The target is a bacterial protein containing a YtkA-like domain, and the sequence used here may be only part of the full protein. Its binding site is a patch of strands and loops, with the end of a helix at one edge.

Target sequence: MKKLLVLFLLTVTLISCTTEDSETEITTNESTSGSTAATVNLTVINSSSATQSGYIVMMFNREVKENQPLPEILFQKTSNSDGKVSFDLEDYIAKNGNGPYYFEAFLQTSNGFSLESITHPTFLVTSGQIRTTSIIVK

The starting design is a 79-residue minibinder with two helices: NLADRPLTEEQLRRFFRAIIRNLRELIESILHFLRVVRENPGISEEEIRRMLRIIRIMAENLIEQIEDFFRALERYLNQ

Structure prediction before any mutation:
Amino acid sequence: MKKLLVLFLLTVTLISCTTEDSETEITTNESTSGSTAATVNLTVINSSSATQSGYIVMMFNREVKENQPLPEILFQKTSNSDGKVSFDLEDYIAKNGNGPYYFEAFLQTSNGFSLESITHPTFLVTSGQIRTTSIIVK
Amino acid sequence: NLADRPLTEEQLRRFFRAIIRNLRELIESILHFLRVVRENPGISEEEIRRMLRIIRIMAENLIEQIEDFFRALERYLNQ
């Protein structure tokens, strides 16, 4: 089963590679700003591809698991009217390393936070790089 | 400057686990999409395109994670 799932992923990846040359490869251009601070830009979108304001995006150095207390929250920011959040991380990674770092989106509740993200972006943050990606919520 | 250090084995293991989780969720989303299309013959082309865009975003994010992982693994093995 897992080997068949890898084959499926490779097939999907080939389709993505044919479209990758146009726009989404822009996310790999994080290296174009060698003189700028390391930055992670996230756009919060729902399953209908609409941008979502008011979601609290949190950064962690460990995986968030359901039914367990949250790990230490390294940073948190609320998505703006365009659904966007930006983390300026150059000073942080100089002291704490490149990651990996884990991102999740939440809504505030009366008793804490409700985990809303259904994707879990996880990547390295490299000095001078700008990474731009999406996080999908319910 | 810790930003230039290779990851530890523990960090690599956690990173790999996160990739496997995201891969599983991508596969489940693809299977869910196929089920929705099969069970809703009147589904609009626009709805299909929206669902495929979400799957594409998930796949592109996963590709980036895998690329980061192999770069980090390569550095770990070469230290």

The binder's opening loop lies against target residues Ile93 to Asn98. Its first helix crosses the target's Pro100, Glu63 and the loop from His120 to Leu124, while its second runs from the target's Ser47 loop to the strand carrying Arg131. Every structure and outcome here is a computer prediction, not a measurement of binding.

Each variant makes one swap in the parent, the best design so far, and is compared with it.

## Variant 1: N1L

The binder's first residue, Asn1, rests against target Ala94. With leucine in its place, predicted binding is unchanged. Leu1 only grazes Ala94, and the binder shifts so that its Ala3 loses a backbone hydrogen bond and packing with target Ile93. A greasier tip seems to offer no advantage, and the parent stays.

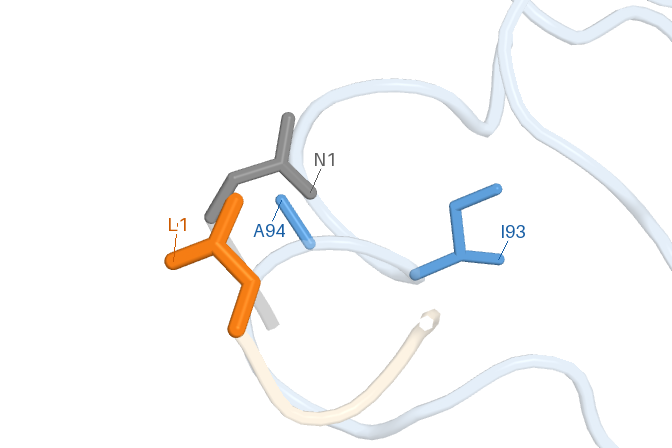
N1L near target Ile93 and Ala94, with the old side chain in gray, the new one in orange and target residues in blue. Here and below, any dashes link polar atoms that lie close in one sampled model; the text counts only contacts that most of the models share.

## Variant 2: Q11N

Gln11, in the binder's first helix, hydrogen-bonds to the backbone of target Gly99 and leans on Pro100. Shortening it to asparagine decreases predicted affinity. Asn11 keeps the hydrogen bond but loses the proline, and binder Leu7 comes away from target Pro100 and Leu124. Although contacts form elsewhere, glutamine's extra carbon probably helps seat this end of the helix.

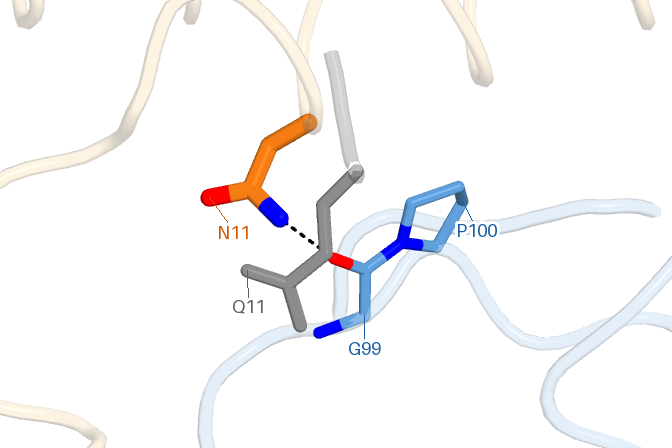
Q11N beside target Gly99 and Pro100.

## Variant 3: L2W

This swap puts tryptophan at binder Leu2, which shares a backbone hydrogen bond with target Ala94 and touches Lys95 and Asn96. Predicted affinity holds steady. Trp2 merely brushes Ala94 and the opening loop loosens, while binder Arg17 gains a salt bridge to target Glu63. Either these changes offset each other or the loop contributes little.

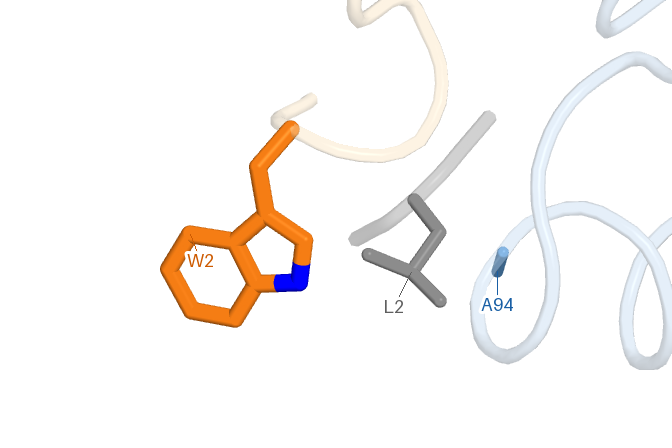
L2W near target Ala94, with the old binder laid onto the new pose.

## Variant 4: R17W

Arg17, on the binder's first helix, has only a glancing contact with target Glu63. Replacing it with tryptophan leaves predicted binding about the same. The ring finds no lasting partner on the target, which suggests a position at the margin of the interface.

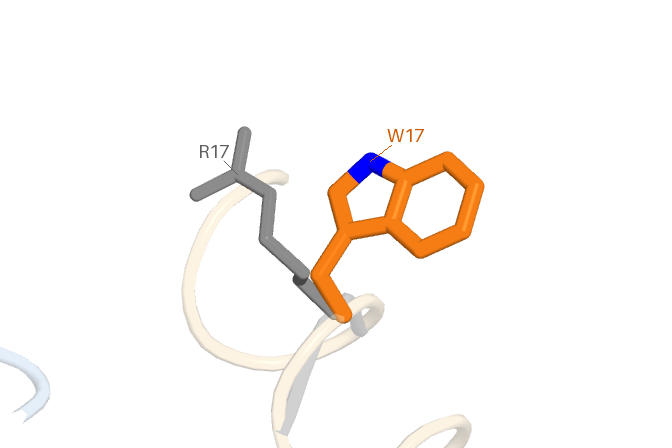
R17W with the old binder laid onto the new pose and no target residue near enough to draw.

## Variant 5: D68Y

In the binder's second helix, Asp68 forms a salt bridge with target Arg131, sits against Leu124 and hydrogen-bonds to that leucine's backbone. When it becomes tyrosine, predicted affinity decreases sharply.

Tyr68 lies against target Phe123, Leu124 and Arg131 and hydrogen-bonds to the arginine, but a neutral ring cannot make a salt bridge. The binder also moves, and its Phe15, Ala18 and Asn22 lose contacts along the target's His120 loop. Lost charge pairing and added bulk are both plausible causes.

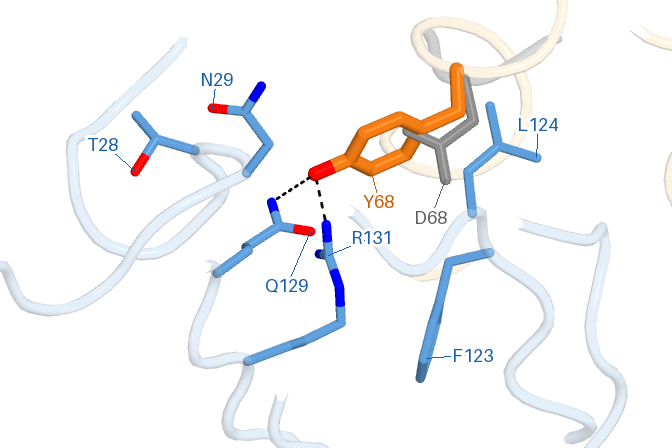
D68Y among target Phe123, Leu124, Gln129 and Arg131, with the old binder laid onto the new pose.

## Variant 6: L26I

Leu26 in the binder's first helix, which has no consistent contact with the target, becomes isoleucine. Predicted binding is unchanged. The pose shifts, but Ile26 is no more engaged than leucine, and the two similar side chains appear interchangeable.

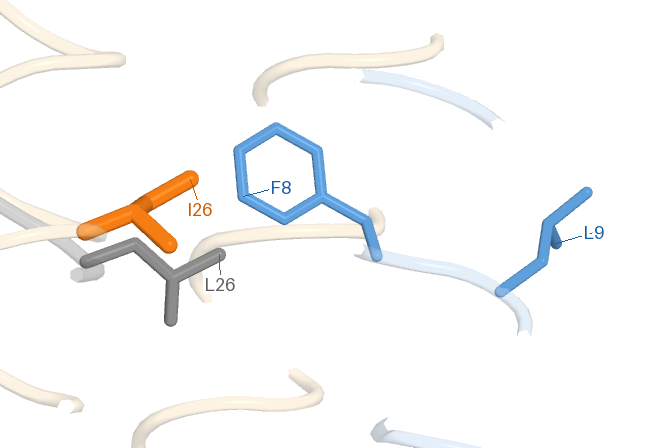
L26I with target Phe8 and Leu9.

## Variant 7: I54D

Aspartate replaces Ile54, which extends from the binder's second helix to target Ser47 and Ile136. Predicted binding is reduced. Asp54 touches the same two residues, but binder Asn61 loses its hydrogen bond to the backbone of target Ser134. The likely cost is moving a charge partly out of water, next to a hydrophobic side chain and without a positive partner.

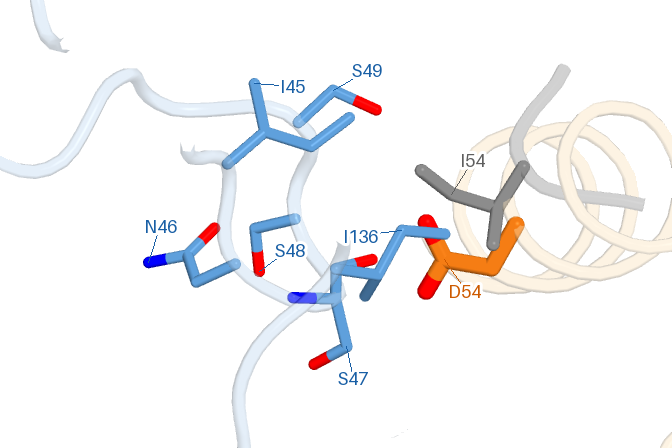
I54D with target Ile45, Ser47, Ser49 and Ile136.

## Variant 8: I66V

Binder Ile66, in the second helix, makes no stable contact with the target. Trimming it to valine has no real effect on predicted affinity. Val66 makes none either, so the missing carbon seems unimportant to the interface.

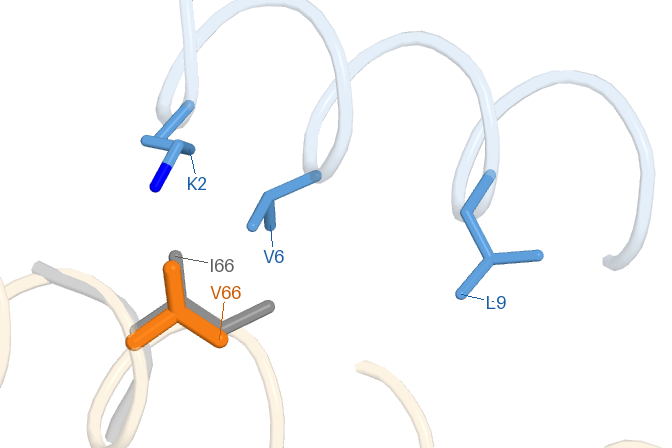
I66V with target Lys2, Val6 and Leu9.

## Variant 9: I63A

On the same binder helix, Ile63 also lacks a regular partner on the target, and here it is cut back to alanine. Predicted binding stays level. The pose adjusts and Ala63 remains unengaged, so the interface apparently does not need bulk here. The starting design is still the parent.

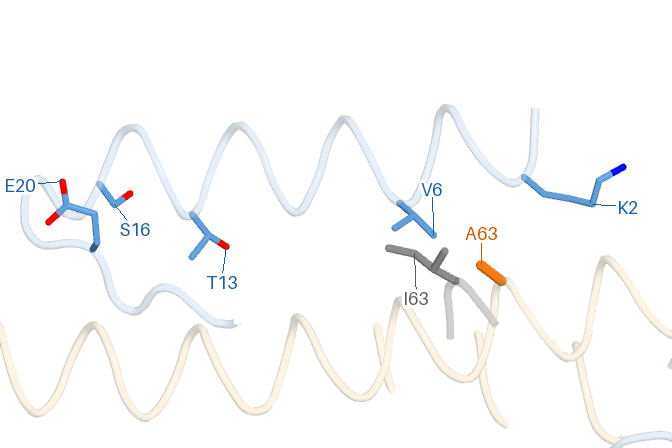
I63A with target Val6, Thr13, Ser16 and Glu20.

## Variant 10: Q65N

Gln65, in the binder's second helix, rests on target Thr122. Asparagine offers the same amide on a shorter stem. Predicted affinity increases, and this variant becomes the parent.

Asn65 hydrogen-bonds to the backbone of target Thr122 and to Arg131, and binder Glu64 now settles against that arginine too. The first helix gains some contacts and loses others. The shorter side chain probably places its amide where it can turn a simple touch into hydrogen bonding.

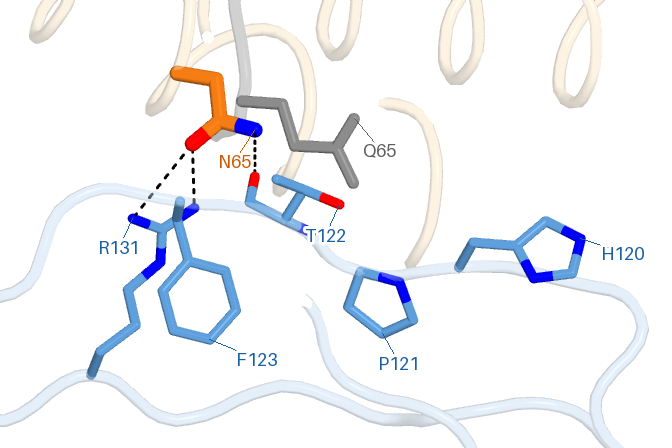
Q65N beside target His120 to Phe123 and Arg131.

## Variant 11: E25N

In the new parent, Glu25 of the binder's first helix just skims target His120. Swapping it for asparagine leaves predicted binding unchanged. Asn25 is just as loosely engaged, while binder Asn61 gains packing against target Thr133. The negative charge seems dispensable in this parent.

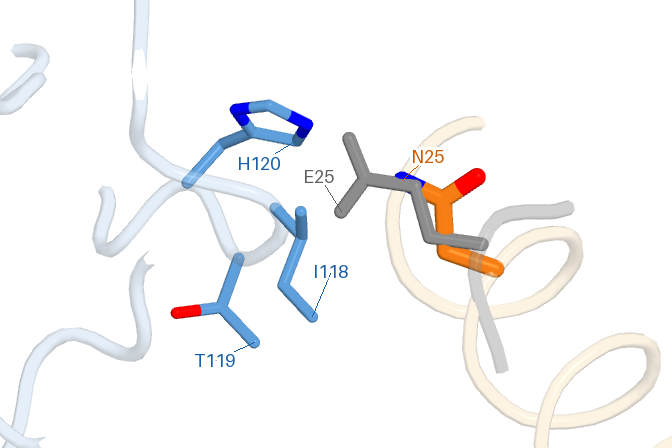
E25N near target Ile118, Thr119 and His120.

## Variant 12: N22Q

Binder Asn22, lightly touching target His120 and Thr122, is lengthened to glutamine. Predicted affinity decreases. Gln22 also brushes target Pro121 but forms nothing firm, and binder Arg14 slips off target Pro100. The longer side chain may nudge the first helix out of place, though such faint contacts do not settle the cause.

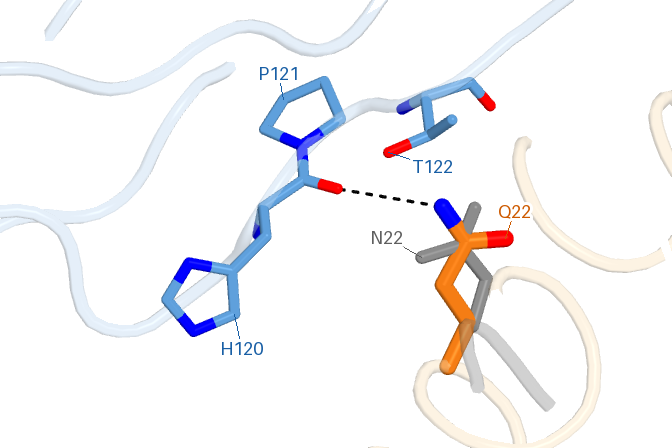
N22Q against target His120, Pro121 and Thr122.

## Variant 13: R21M

Arg21 reaches from the binder's first helix to lie against target His120 and Glu63, forming a salt bridge with the latter. With methionine there, predicted binding is greatly reduced. Met21 keeps only a faint contact with Glu63, and binder Arg14 leaves target Pro100. Methionine is long and flexible but uncharged, so the lost salt bridge is a likely cause, along with the lost packing.

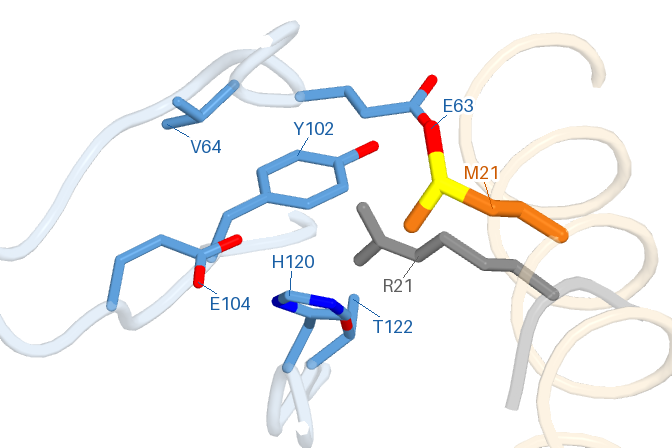
R21M with target Glu63, Tyr102, Glu104 and His120.

## Variant 14: N65E

Glutamate replaces binder Asn65, which hydrogen-bonds to target Arg131 and the Thr122 backbone. Predicted affinity is about the same, so the parent keeps asparagine. Glu65 gives up the bond to Arg131, but it is still modelled as bonding to the Thr122 backbone and also packs against that residue. Asparagine and glutamate share this backbone contact, which the original glutamine lacks, so it may be what matters here.

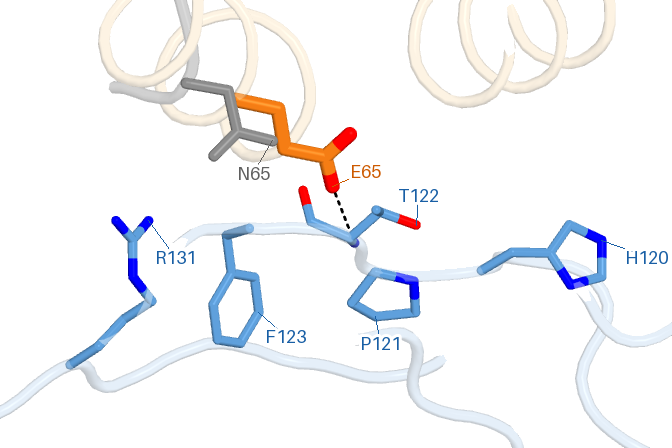
N65E beside target Thr122, Phe123 and Arg131.

## Variant 15: I54T

Binder Ile54, still lying against target Ser47 and Ile136, now becomes threonine. Predicted binding is improved, and the swap joins Q65N in the parent.

Thr54 packs against target Ile45 and hydrogen-bonds to Ser49. Among other rearrangements, binder Asn22 gains a bond to the backbone of target Thr122, while binder Met58 leaves target Thr119. This patch mixes serines with isoleucines, and threonine plausibly suits both. It keeps a branched shape and a methyl group, and adds a hydroxyl without aspartate's charge.

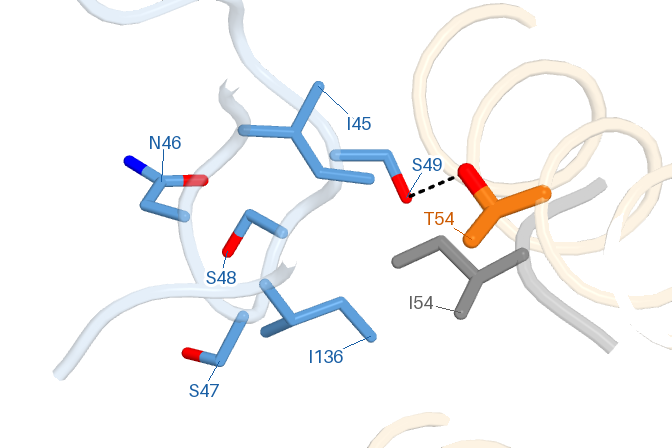
I54T with target Ile45, Ser47, Ser49 and Ile136.

## Variant 16: S29E

Ser29, on the binder's first helix, makes slight contact with target Ile136. Changing it to glutamate brings a large decrease in predicted affinity. Glu29 finds no steady partner, and in the shifted pose binder Asn22 loses its bonds to the backbone of target His120 and Thr122. New contacts elsewhere do not compensate. A larger, charged side chain may not fit here without displacing the helix.

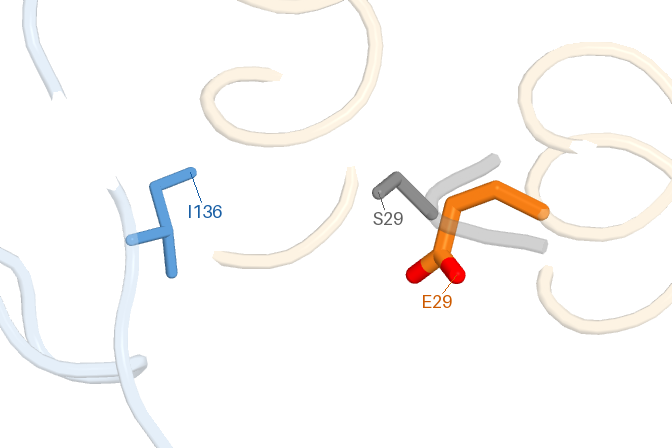
S29E near target Ile136.

## Variant 17: F15A

Phe15 in the binder's first helix nestles among target Pro100, Phe123 and Leu124, and alanine removes its ring. Predicted binding is essentially unchanged. Ala15 retains only Leu124, but binder Arg14 picks up target Pro100 and binder Asn61 picks up target Phe123. Other residues may therefore be covering for the ring. The parent keeps phenylalanine.

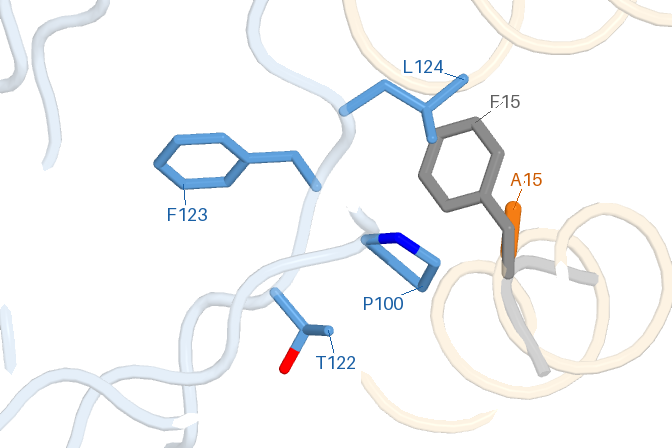
F15A among target Pro100, Thr122, Phe123 and Leu124.

## Variant 18: E47V

Near the start of the binder's second helix, Glu47 hydrogen-bonds to target Ser48. Valine in its place leaves predicted affinity where it was. Val47 only grazes the serine, so the bond probably adds little, as is common where water can take a partner's place.

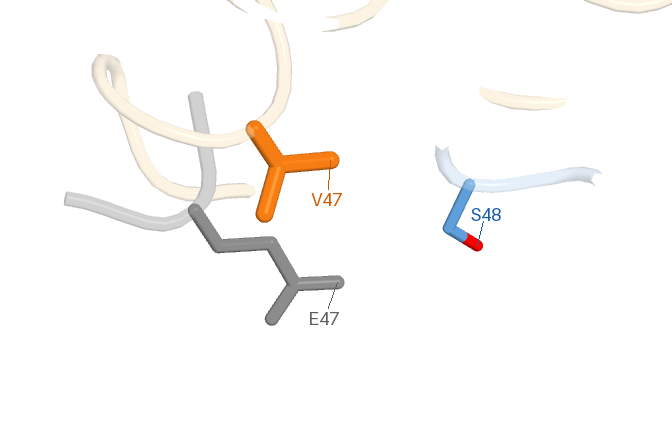
E47V beside target Ser48.

## What this target wants

The best design overall is variant 15, which carries Q65N and I54T. Its predicted binding is greatly improved over the start, and its interface is modelled with confidence.

Final sequence: NLADRPLTEEQLRRFFRAIIRNLRELIESILHFLRVVRENPGISEEEIRRMLRTIRIMAENLIENIEDFFRALERYLNQ

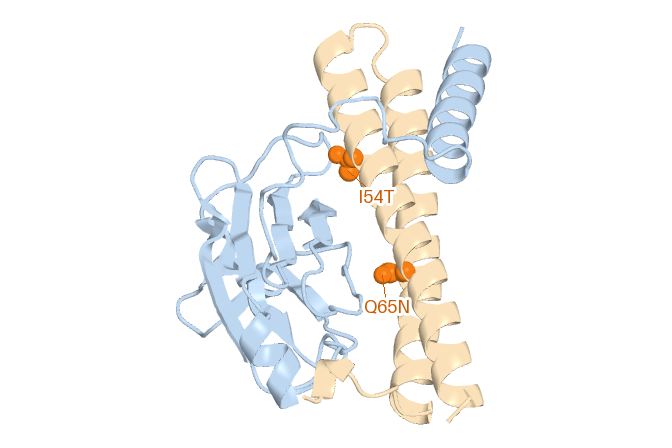
The final complex, with the target in pale blue, the binder in pale orange and the changed side chains, Thr54 and Asn65, as orange spheres.

The predictions favor a matched charge on each binder helix: Arg21 against target Glu63, and Asp68 against target Arg131. The uncharged replacement tried at each position greatly reduces predicted binding.

They also favor polar side chains of a particular reach. On the binder, that means glutamine at 11 to span target Gly99 and Pro100, asparagine at 22 beside the target's His120 loop, and asparagine or glutamate at 65 to meet the backbone of target Thr122. At binder position 54, small, neutral threonine does best, between target Ile45 and Ser49.

The models argue against a negative charge at binder position 54, glutamate at 29, shortening 11 or lengthening 22. Binder positions 1, 2, 15, 17, 25, 26, 47, 63 and 66 each tolerate the one swap tried, with no predicted gain from either adding hydrophobic bulk or trimming it.